The binder covers a largely nonpolar surface of a MobA-like NTP transferase domain-containing protein from an unclassified Pantoea: an exposed strand edge, the helices on either side and the C-terminal tail. Structures and binding effects here are all computed, and none is measured.

Target: MKIAIVMMAAGFSRRFHQQSGEHKLLAQLNGKPLLQHTLQQATASGLDLFVVTRPDQTAIRALIAPATAVLCDSHGLGDSIAAGVAASSGYDGWLIALGDMPFITTDSYQAVSAALADAAD

Starting minibinder, 74 residues: MRYLFLYVAIDKKGNIVLLRAVVVETDDLREAIIKIAKEHERVVAEYKELHKDDPDGPVNSILAIKKLPDEGEQ

Here is the predicted structure of the unmutated complex.
Amino acid sequence: MKIAIVMMAAGFSRRFHQQSGEHKLLAQLNGKPLLQHTLQQATASGLDLFVVTRPDQTAIRALIAPATAVLCDSHGLGDSIAAGVAASSGYDGWLIALGDMPFITTDSYQAVSAALADAAD
Amino acid sequence: MRYLFLYVAIDKKGNIVLLRAVVVETDDLREAIIKIAKEHERVVAEYKELHKDDPDGPVNSILAIKKLPDEGEQ
Repeated sequence: MKIAIVMMAAGFSRRFHQQSGEHKLLAQLNGKPLLQHTLQQATASGLDLFVVTRPDQTAIRALIAPATAVLCDSHGLGDSIAAGVAASSGYDGWLIALGDMPFITTDSYQAVSAALADAAD
Repeated sequence: MRYLFLYVAIDKKGNIVLLRAVVVETDDLREAIIKIAKEHERVVAEYKELHKDDPDGPVNSILAIKKLPDEGEQ
């Protein structure tokens, strides 16, 4: 069973940007952008990683490599998820995660992947 | 097509604290994802409220999806 992580990073971050002048995912946590923390944990899981982001978010796109960027002018979270799944159509399963969730660890991704593989109707 | 959706909540330590499965039969996966994503948000919010006094309580979530085999059942 081939499972990918599809990470959502296509939000506008409007409220946070008004307060701080930058995108929420680029805000620093322990000296690194928030998205970078989330990406590090996901990448270490060994699962292939697709990151859904907007074409105009060049700073976010620079952080994504070597993971696959899925560019989407998203109109909402469901739209972003659907775009990410469509871009990874060669997979049998998907873990949908948000880019601002640094508490999801490498072990968490691996455990969820195993649970998905074992789940039965 | 049959799909299994798995609602997952993760605590501050990275542990899985909610794991709920739902099977959906659909010929339009995009529409199913849109509906399930909304339901997932509600389920996780309710779980967070039930555990609001837990200092390590649920803070993050994953929506997991897999395609189920047809197998010719029924």

The binder's third strand pairs with the target's, L63 bonding backbone to backbone with target I96, I65 with W94 and K67 with D92. The binder's sheet lies over target A111, V112, A115 and L116, while its helix meets G78, D79, I81, A82 and V85. Each mutant is built on the incumbent, the best design so far. Edits always name binder residues.

## Mutant 1: A64H

A64, on the pairing strand, rests against target L116. It would seem that A64H leaves predicted affinity much lower. Histidine reaches target L95 and V112 as well as L116, but binder R2 loses its salt bridge to target D121, and binder L4 and I16 lose contacts too. A rigid, polar ring probably fits badly among these aliphatic side chains.

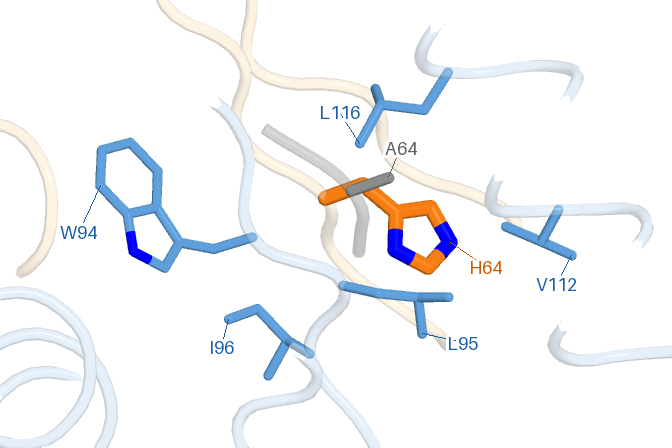
A64H beside target L95, V112 and L116, with the old side chain gray, the new one orange and target residues blue. In every panel, a dashed line is a polar contact in that particular model; the description keeps to bonds found in a majority of the models.

## Mutant 2: S61R

S61 only grazes target I96, M101 and I104. I'd call S61R neutral for predicted binding, and the starting design stays. Arginine extends toward target L77, A97 and L98 without settling against any, which suggests room here but little to grip.

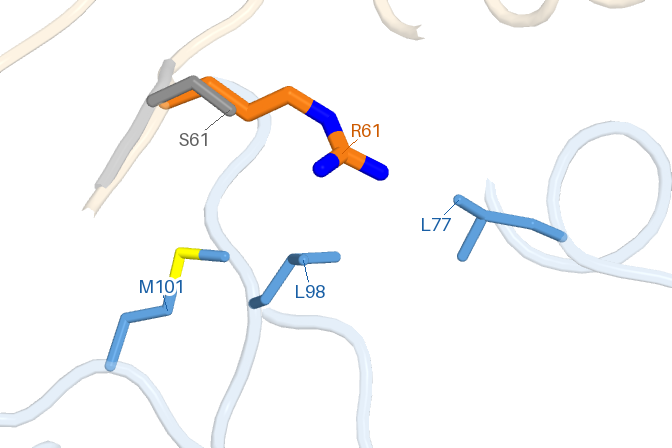
S61R with target L77, L98 and M101.

## Mutant 3: L63I

L63 meets target I96 through both backbone and side chain. Within the binding region, L63I is predicted to disfavor binding. The backbone hydrogen bond survives, but the side-chain contact goes, as do binder contacts with target A111, A115 and A119. Branching nearer the backbone may be the wrong shape for this spot.

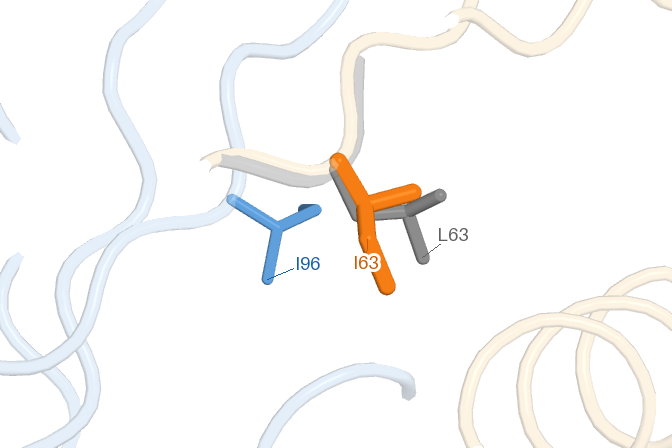
L63I next to target I96.

## Mutant 4: L6F/L63F

L6, on the first strand, lies against target A115 and L116, and L63 against I96. Judged against the incumbent, L6F/L63F confers diminished binding in the model. F6 adds target A119 and F63 adds I81, yet binder L4, L19 and I65 each lose a contact. The rings may crowd their neighbors, though neither can be blamed separately.

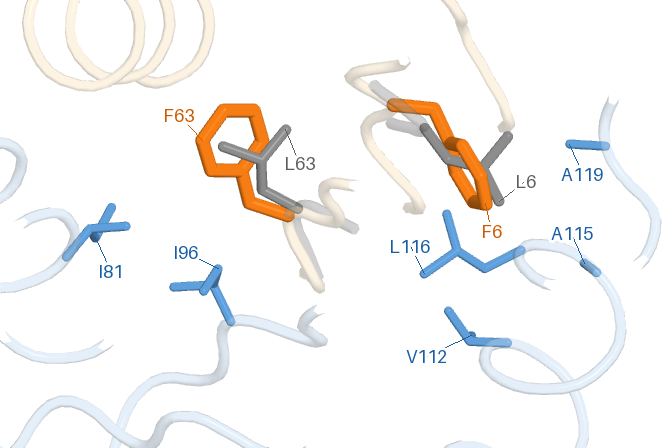
L6F/L63F with target I81, I96, A115, L116 and A119.

## Mutant 5: L29Q/L63S

L29, in the helix, brushes target V85, and L63 sits on I96. With L29Q/L63S, the modelled complex seems more loosely bound. Q29 skims target V85 and W94, and S63 keeps both the backbone bond and the contact with I96. The contacts explain little, but replacing leucines with polar residues plausibly buries less nonpolar surface.

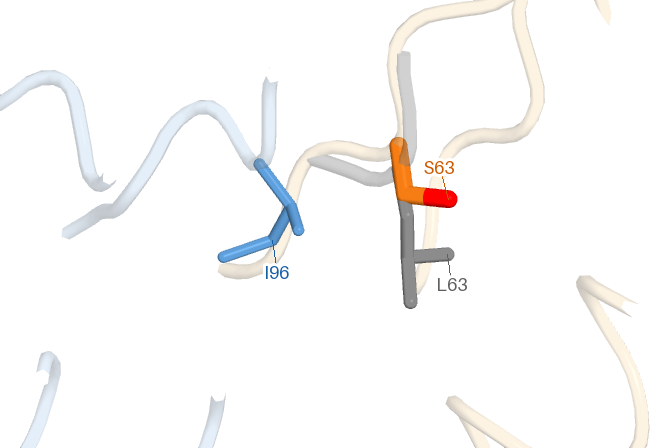
L63S next to target I96.

## Mutant 6: L4Q/S61A

L4 touches A119 and A120 in the target's tail, and S61 makes only glancing contacts. It would seem that L4Q/S61A leaves computed affinity lower. Q4 retains only A119, and A61 remains marginal. Binder V23 also leaves target D121, and K66 loses its hydrogen bond to the A117 backbone. A looser hold on the tail may be responsible, though the edits are not separated.

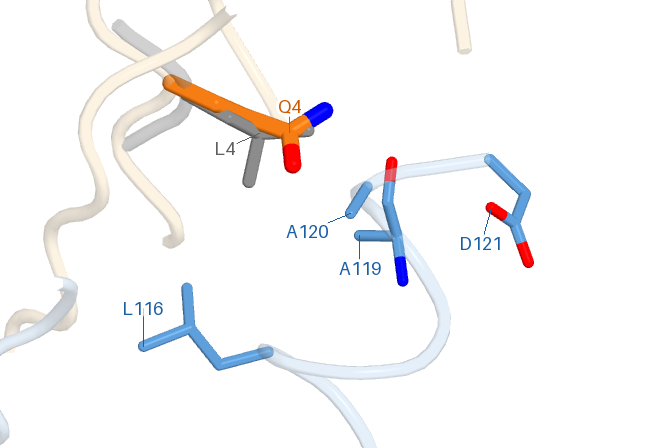
L4Q with target A119, A120 and D121.

## Mutant 7: R30Y/E41F

In the helix, R30 forms a salt bridge with target D79 and leans on A82, while E41 just reaches L77. I'd call R30Y/E41F a draw for predicted binding, and it is not kept. Y30 gives up the salt bridge and lies against target A82 and A86, while F41 settles on L77 and L98. New nonpolar contact may offset the lost charge pair, or both may matter little.

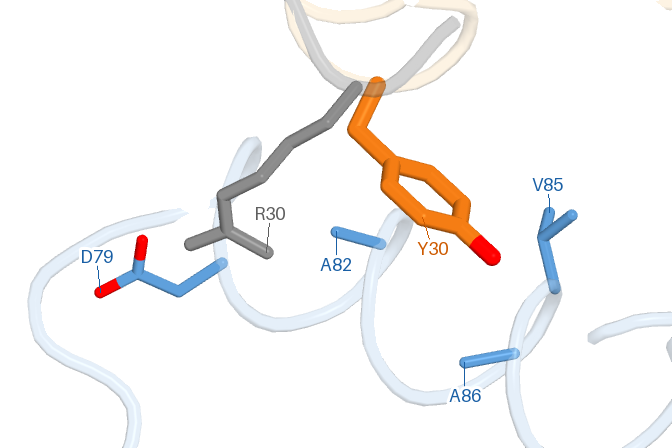
R30Y with target D79, A82, V85 and A86.

## Mutant 8: L4K/H40F

L4 rests on target A119 and A120, whereas H40, in the helix, has no lasting contact with the target. The model has L4K/H40F favoring binding, and this mutant becomes the incumbent. K4 hydrogen-bonds to the backbone of target A120, and binder E41 closes on L77, although the R2 salt bridge and the L19 and V23 contacts disappear. Lysine may suit an exposed tail that offers backbone carbonyls and negative charge. F40 still makes no steady contact but could act through the binder's fold, so the credit stays with the pair.

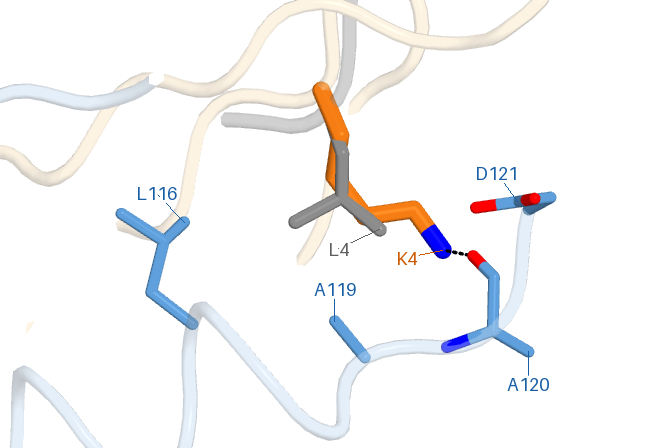
L4K with target A119, A120 and D121.

## Mutant 9: K4L/L63M

K4 bonds to the backbone of target A120, and L63 lies on I96. Against the incumbent, K4L/L63M confers weaker predicted binding. L4 regains target A119 and A120, the R2 salt bridge returns, and M63 reaches I81 as well as I96, so more contacts need not mean a better design. The cost could come from losing the lysine's hydrogen bond, from methionine's flexibility, or from both.

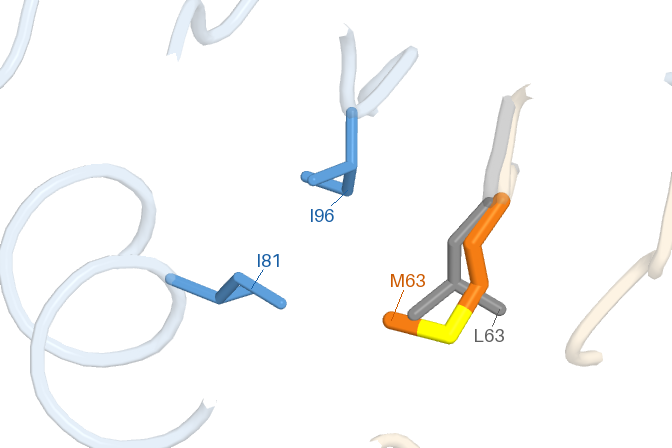
L63M with target I81 and I96.

## Mutant 10: K67I

K67 pairs with the backbone of target D92 and lays its side chain along W94. With K67I, the modelled complex seems about as tightly bound, so lysine stays. Isoleucine preserves both interactions and adds contact with D92. This position probably works through its backbone and a stretch of hydrocarbon, which either residue supplies.

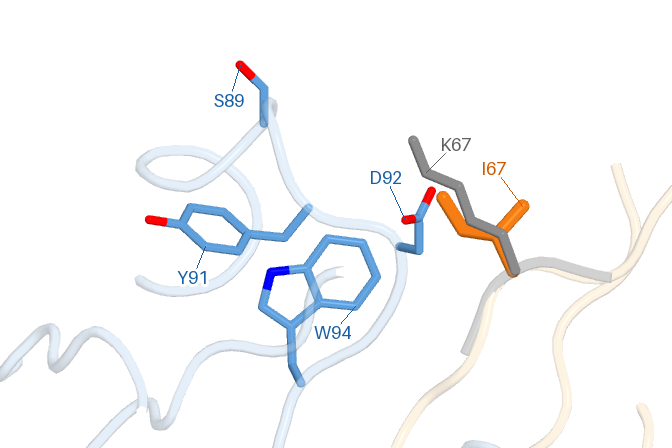
K67I with target Y91, D92 and W94.

## Mutant 11: L63W

L63 again starts out bonded to and resting on target I96. It would seem that L63W leaves predicted affinity far lower. Tryptophan keeps the backbone bond and adds target I81, and binder K4 now touches D121. No lost contact accounts for the drop, but the indole may be too bulky for the space between the target's strand and helix.

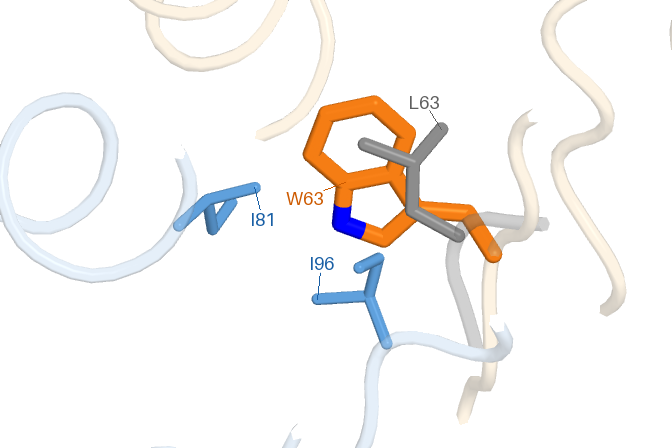
W63, from the L63W edit, with target I81 and I96.

## Mutant 12: I16L

I16, on the second strand, covers target A111 and V112. I'd call I16L a predicted winner, and it joins L4K/H40F in the incumbent. Leucine covers the same residues, while binder K67 gains contact with target D92 and G14 loses its backbone bond to S108. These changes offer no clear explanation; leucine may simply fit the helix surface more comfortably.

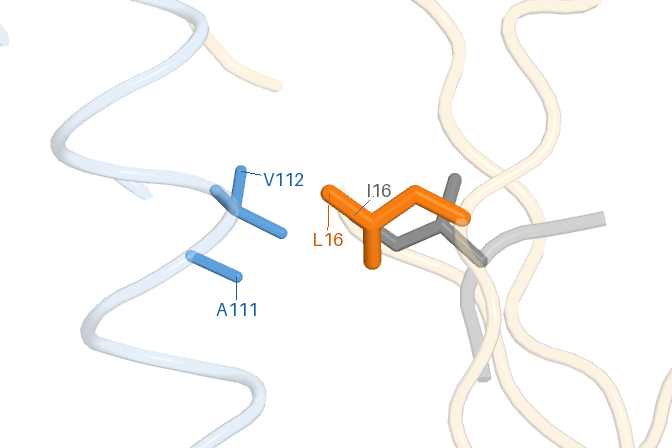
I16L with target A111 and V112.

## Mutant 13: I33K/E41I

I33 nestles against target I81, A82 and V85, and E41 touches L77. At the interface, I33K/E41I is predicted to disfavor binding strongly. K33 touches only target G78, I41 has no stable partner, and binder I34 comes off G78. Binder K67 also loses its bond to the Y91 backbone. A charge facing this nonpolar patch probably displaces the helix, although E41I may contribute.

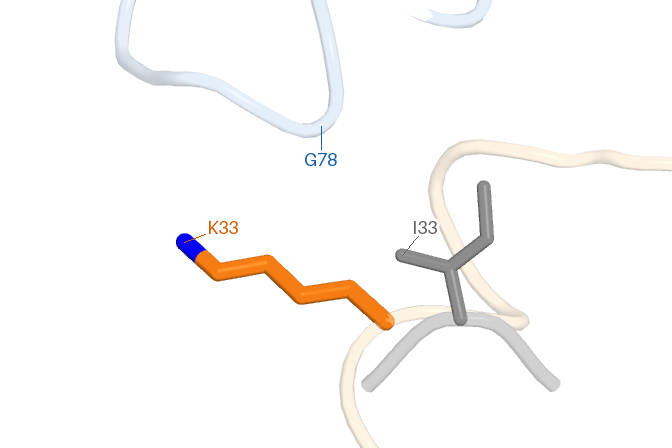
I33K near target G78, with the old binder superimposed on the new pose.

## Mutant 14: I34D/K66Y

I34 covers target G78. K66 runs along target M1, L116 and A119 and hydrogen-bonds to the backbones of L116 and A119. Relative to the incumbent, I34D/K66Y confers greatly diminished binding in the calculation. D34 hardly reaches G78, and Y66 touches M1, D92, L116 and A120 without the lysine's hydrogen bonds. Binder K4 also loses its bond to A120. Aspartate may be unwelcome near target D79, and tyrosine probably cannot replace an amine among the carbonyls at the end of the helix.

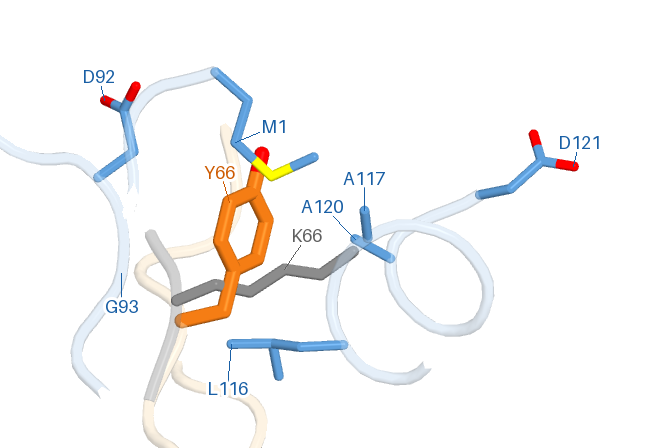
K66Y with target M1, D92, L116 and A120.

## Mutant 15: L16I/K66Y

L16 covers target A111 and V112, and K66 bonds to the L116 and A119 backbones. With L16I/K66Y, the predicted complex seems more loosely bound. I16 keeps the same partners. Y66 touches target M1, L116, A119 and A120, but again the hydrogen bonds of both K66 and K4 vanish. Undoing I16L probably costs something itself, so tyrosine's share is uncertain.

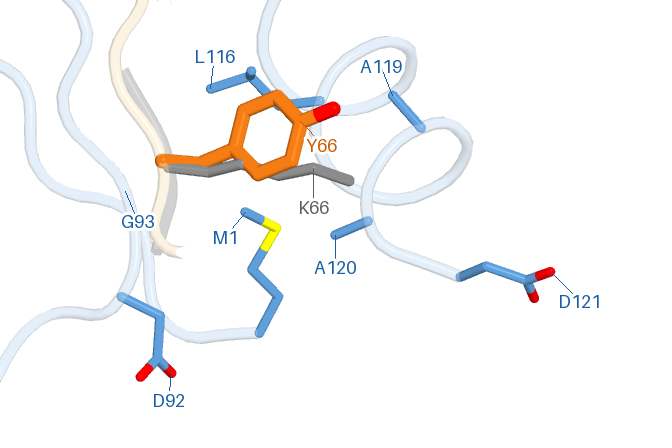
K66Y with target M1, L116, A119 and A120.

## Mutant 16: A64L/P69K

A64 touches target L116, and P69, in the loop after the pairing strand, touches D121. It would seem that A64L/P69K leaves computed affinity about where it was, and the incumbent stands. L64 reaches target L95, V112 and L116, while K69 only skims D121. Binder L6, V8 and K66 each lose a contact, so leucine may be trading space with its neighbors. It meets the same residues as histidine did, which suggests that polarity or ring shape, more than size, is the trouble with A64H.

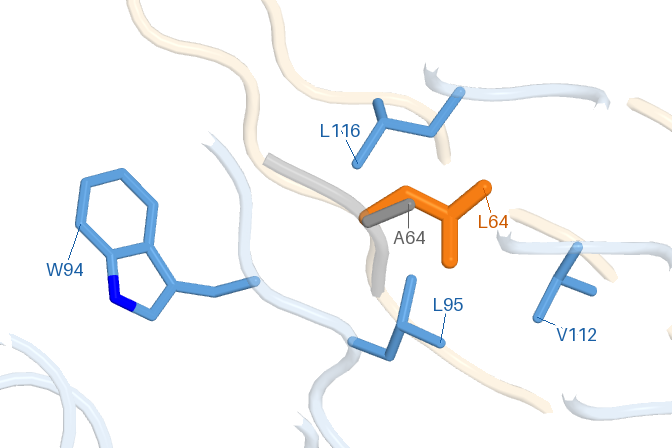
A64L with target L95, V112 and L116.

## What the target wants

The best design is mutant 12, carrying L4K/I16L/H40F. It is predicted to bind better than the start, with a confidently modelled interface.

Final sequence: MRYKFLYVAIDKKGNLVLLRAVVVETDDLREAIIKIAKEFERVVAEYKELHKDDPDGPVNSILAIKKLPDEGEQ

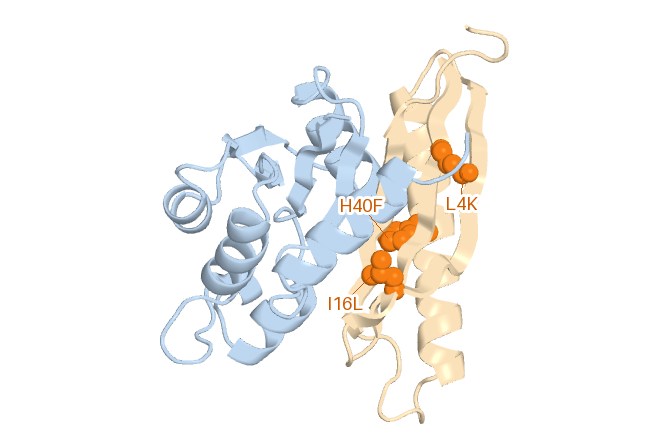
The final complex, target pale blue and binder pale orange, with side chains that differ from the start as orange spheres.

The predictions favor a binder strand paired with target D92, W94 and I96, with aliphatic side chains on both faces. Binder I62 and I65, never varied, cover target L95, I104, Y109 and V112 on one face and W94 and I96 on the other. Leucine is preferred at binder 63: isoleucine and tryptophan lose alone, and phenylalanine, serine and methionine lose in combinations. Position 64 takes alanine and perhaps leucine, but not histidine.

Over the target's helices, the models favor leucine above isoleucine at binder 16, and nonpolar residues at 33 and 34, where both mutants carrying a charge fare much worse. Near the target's tail, they favor lysines at 4 and 66 that can bond to the backbone, although that evidence comes from paired edits and K4 arrives together with F40. Positions 61 and 67 tolerate the single changes tried, and the R30 salt bridge looks replaceable when accompanied by E41F. The predictions advise against bulky rings in the middle of the pairing strand and charges on the helix's nonpolar face.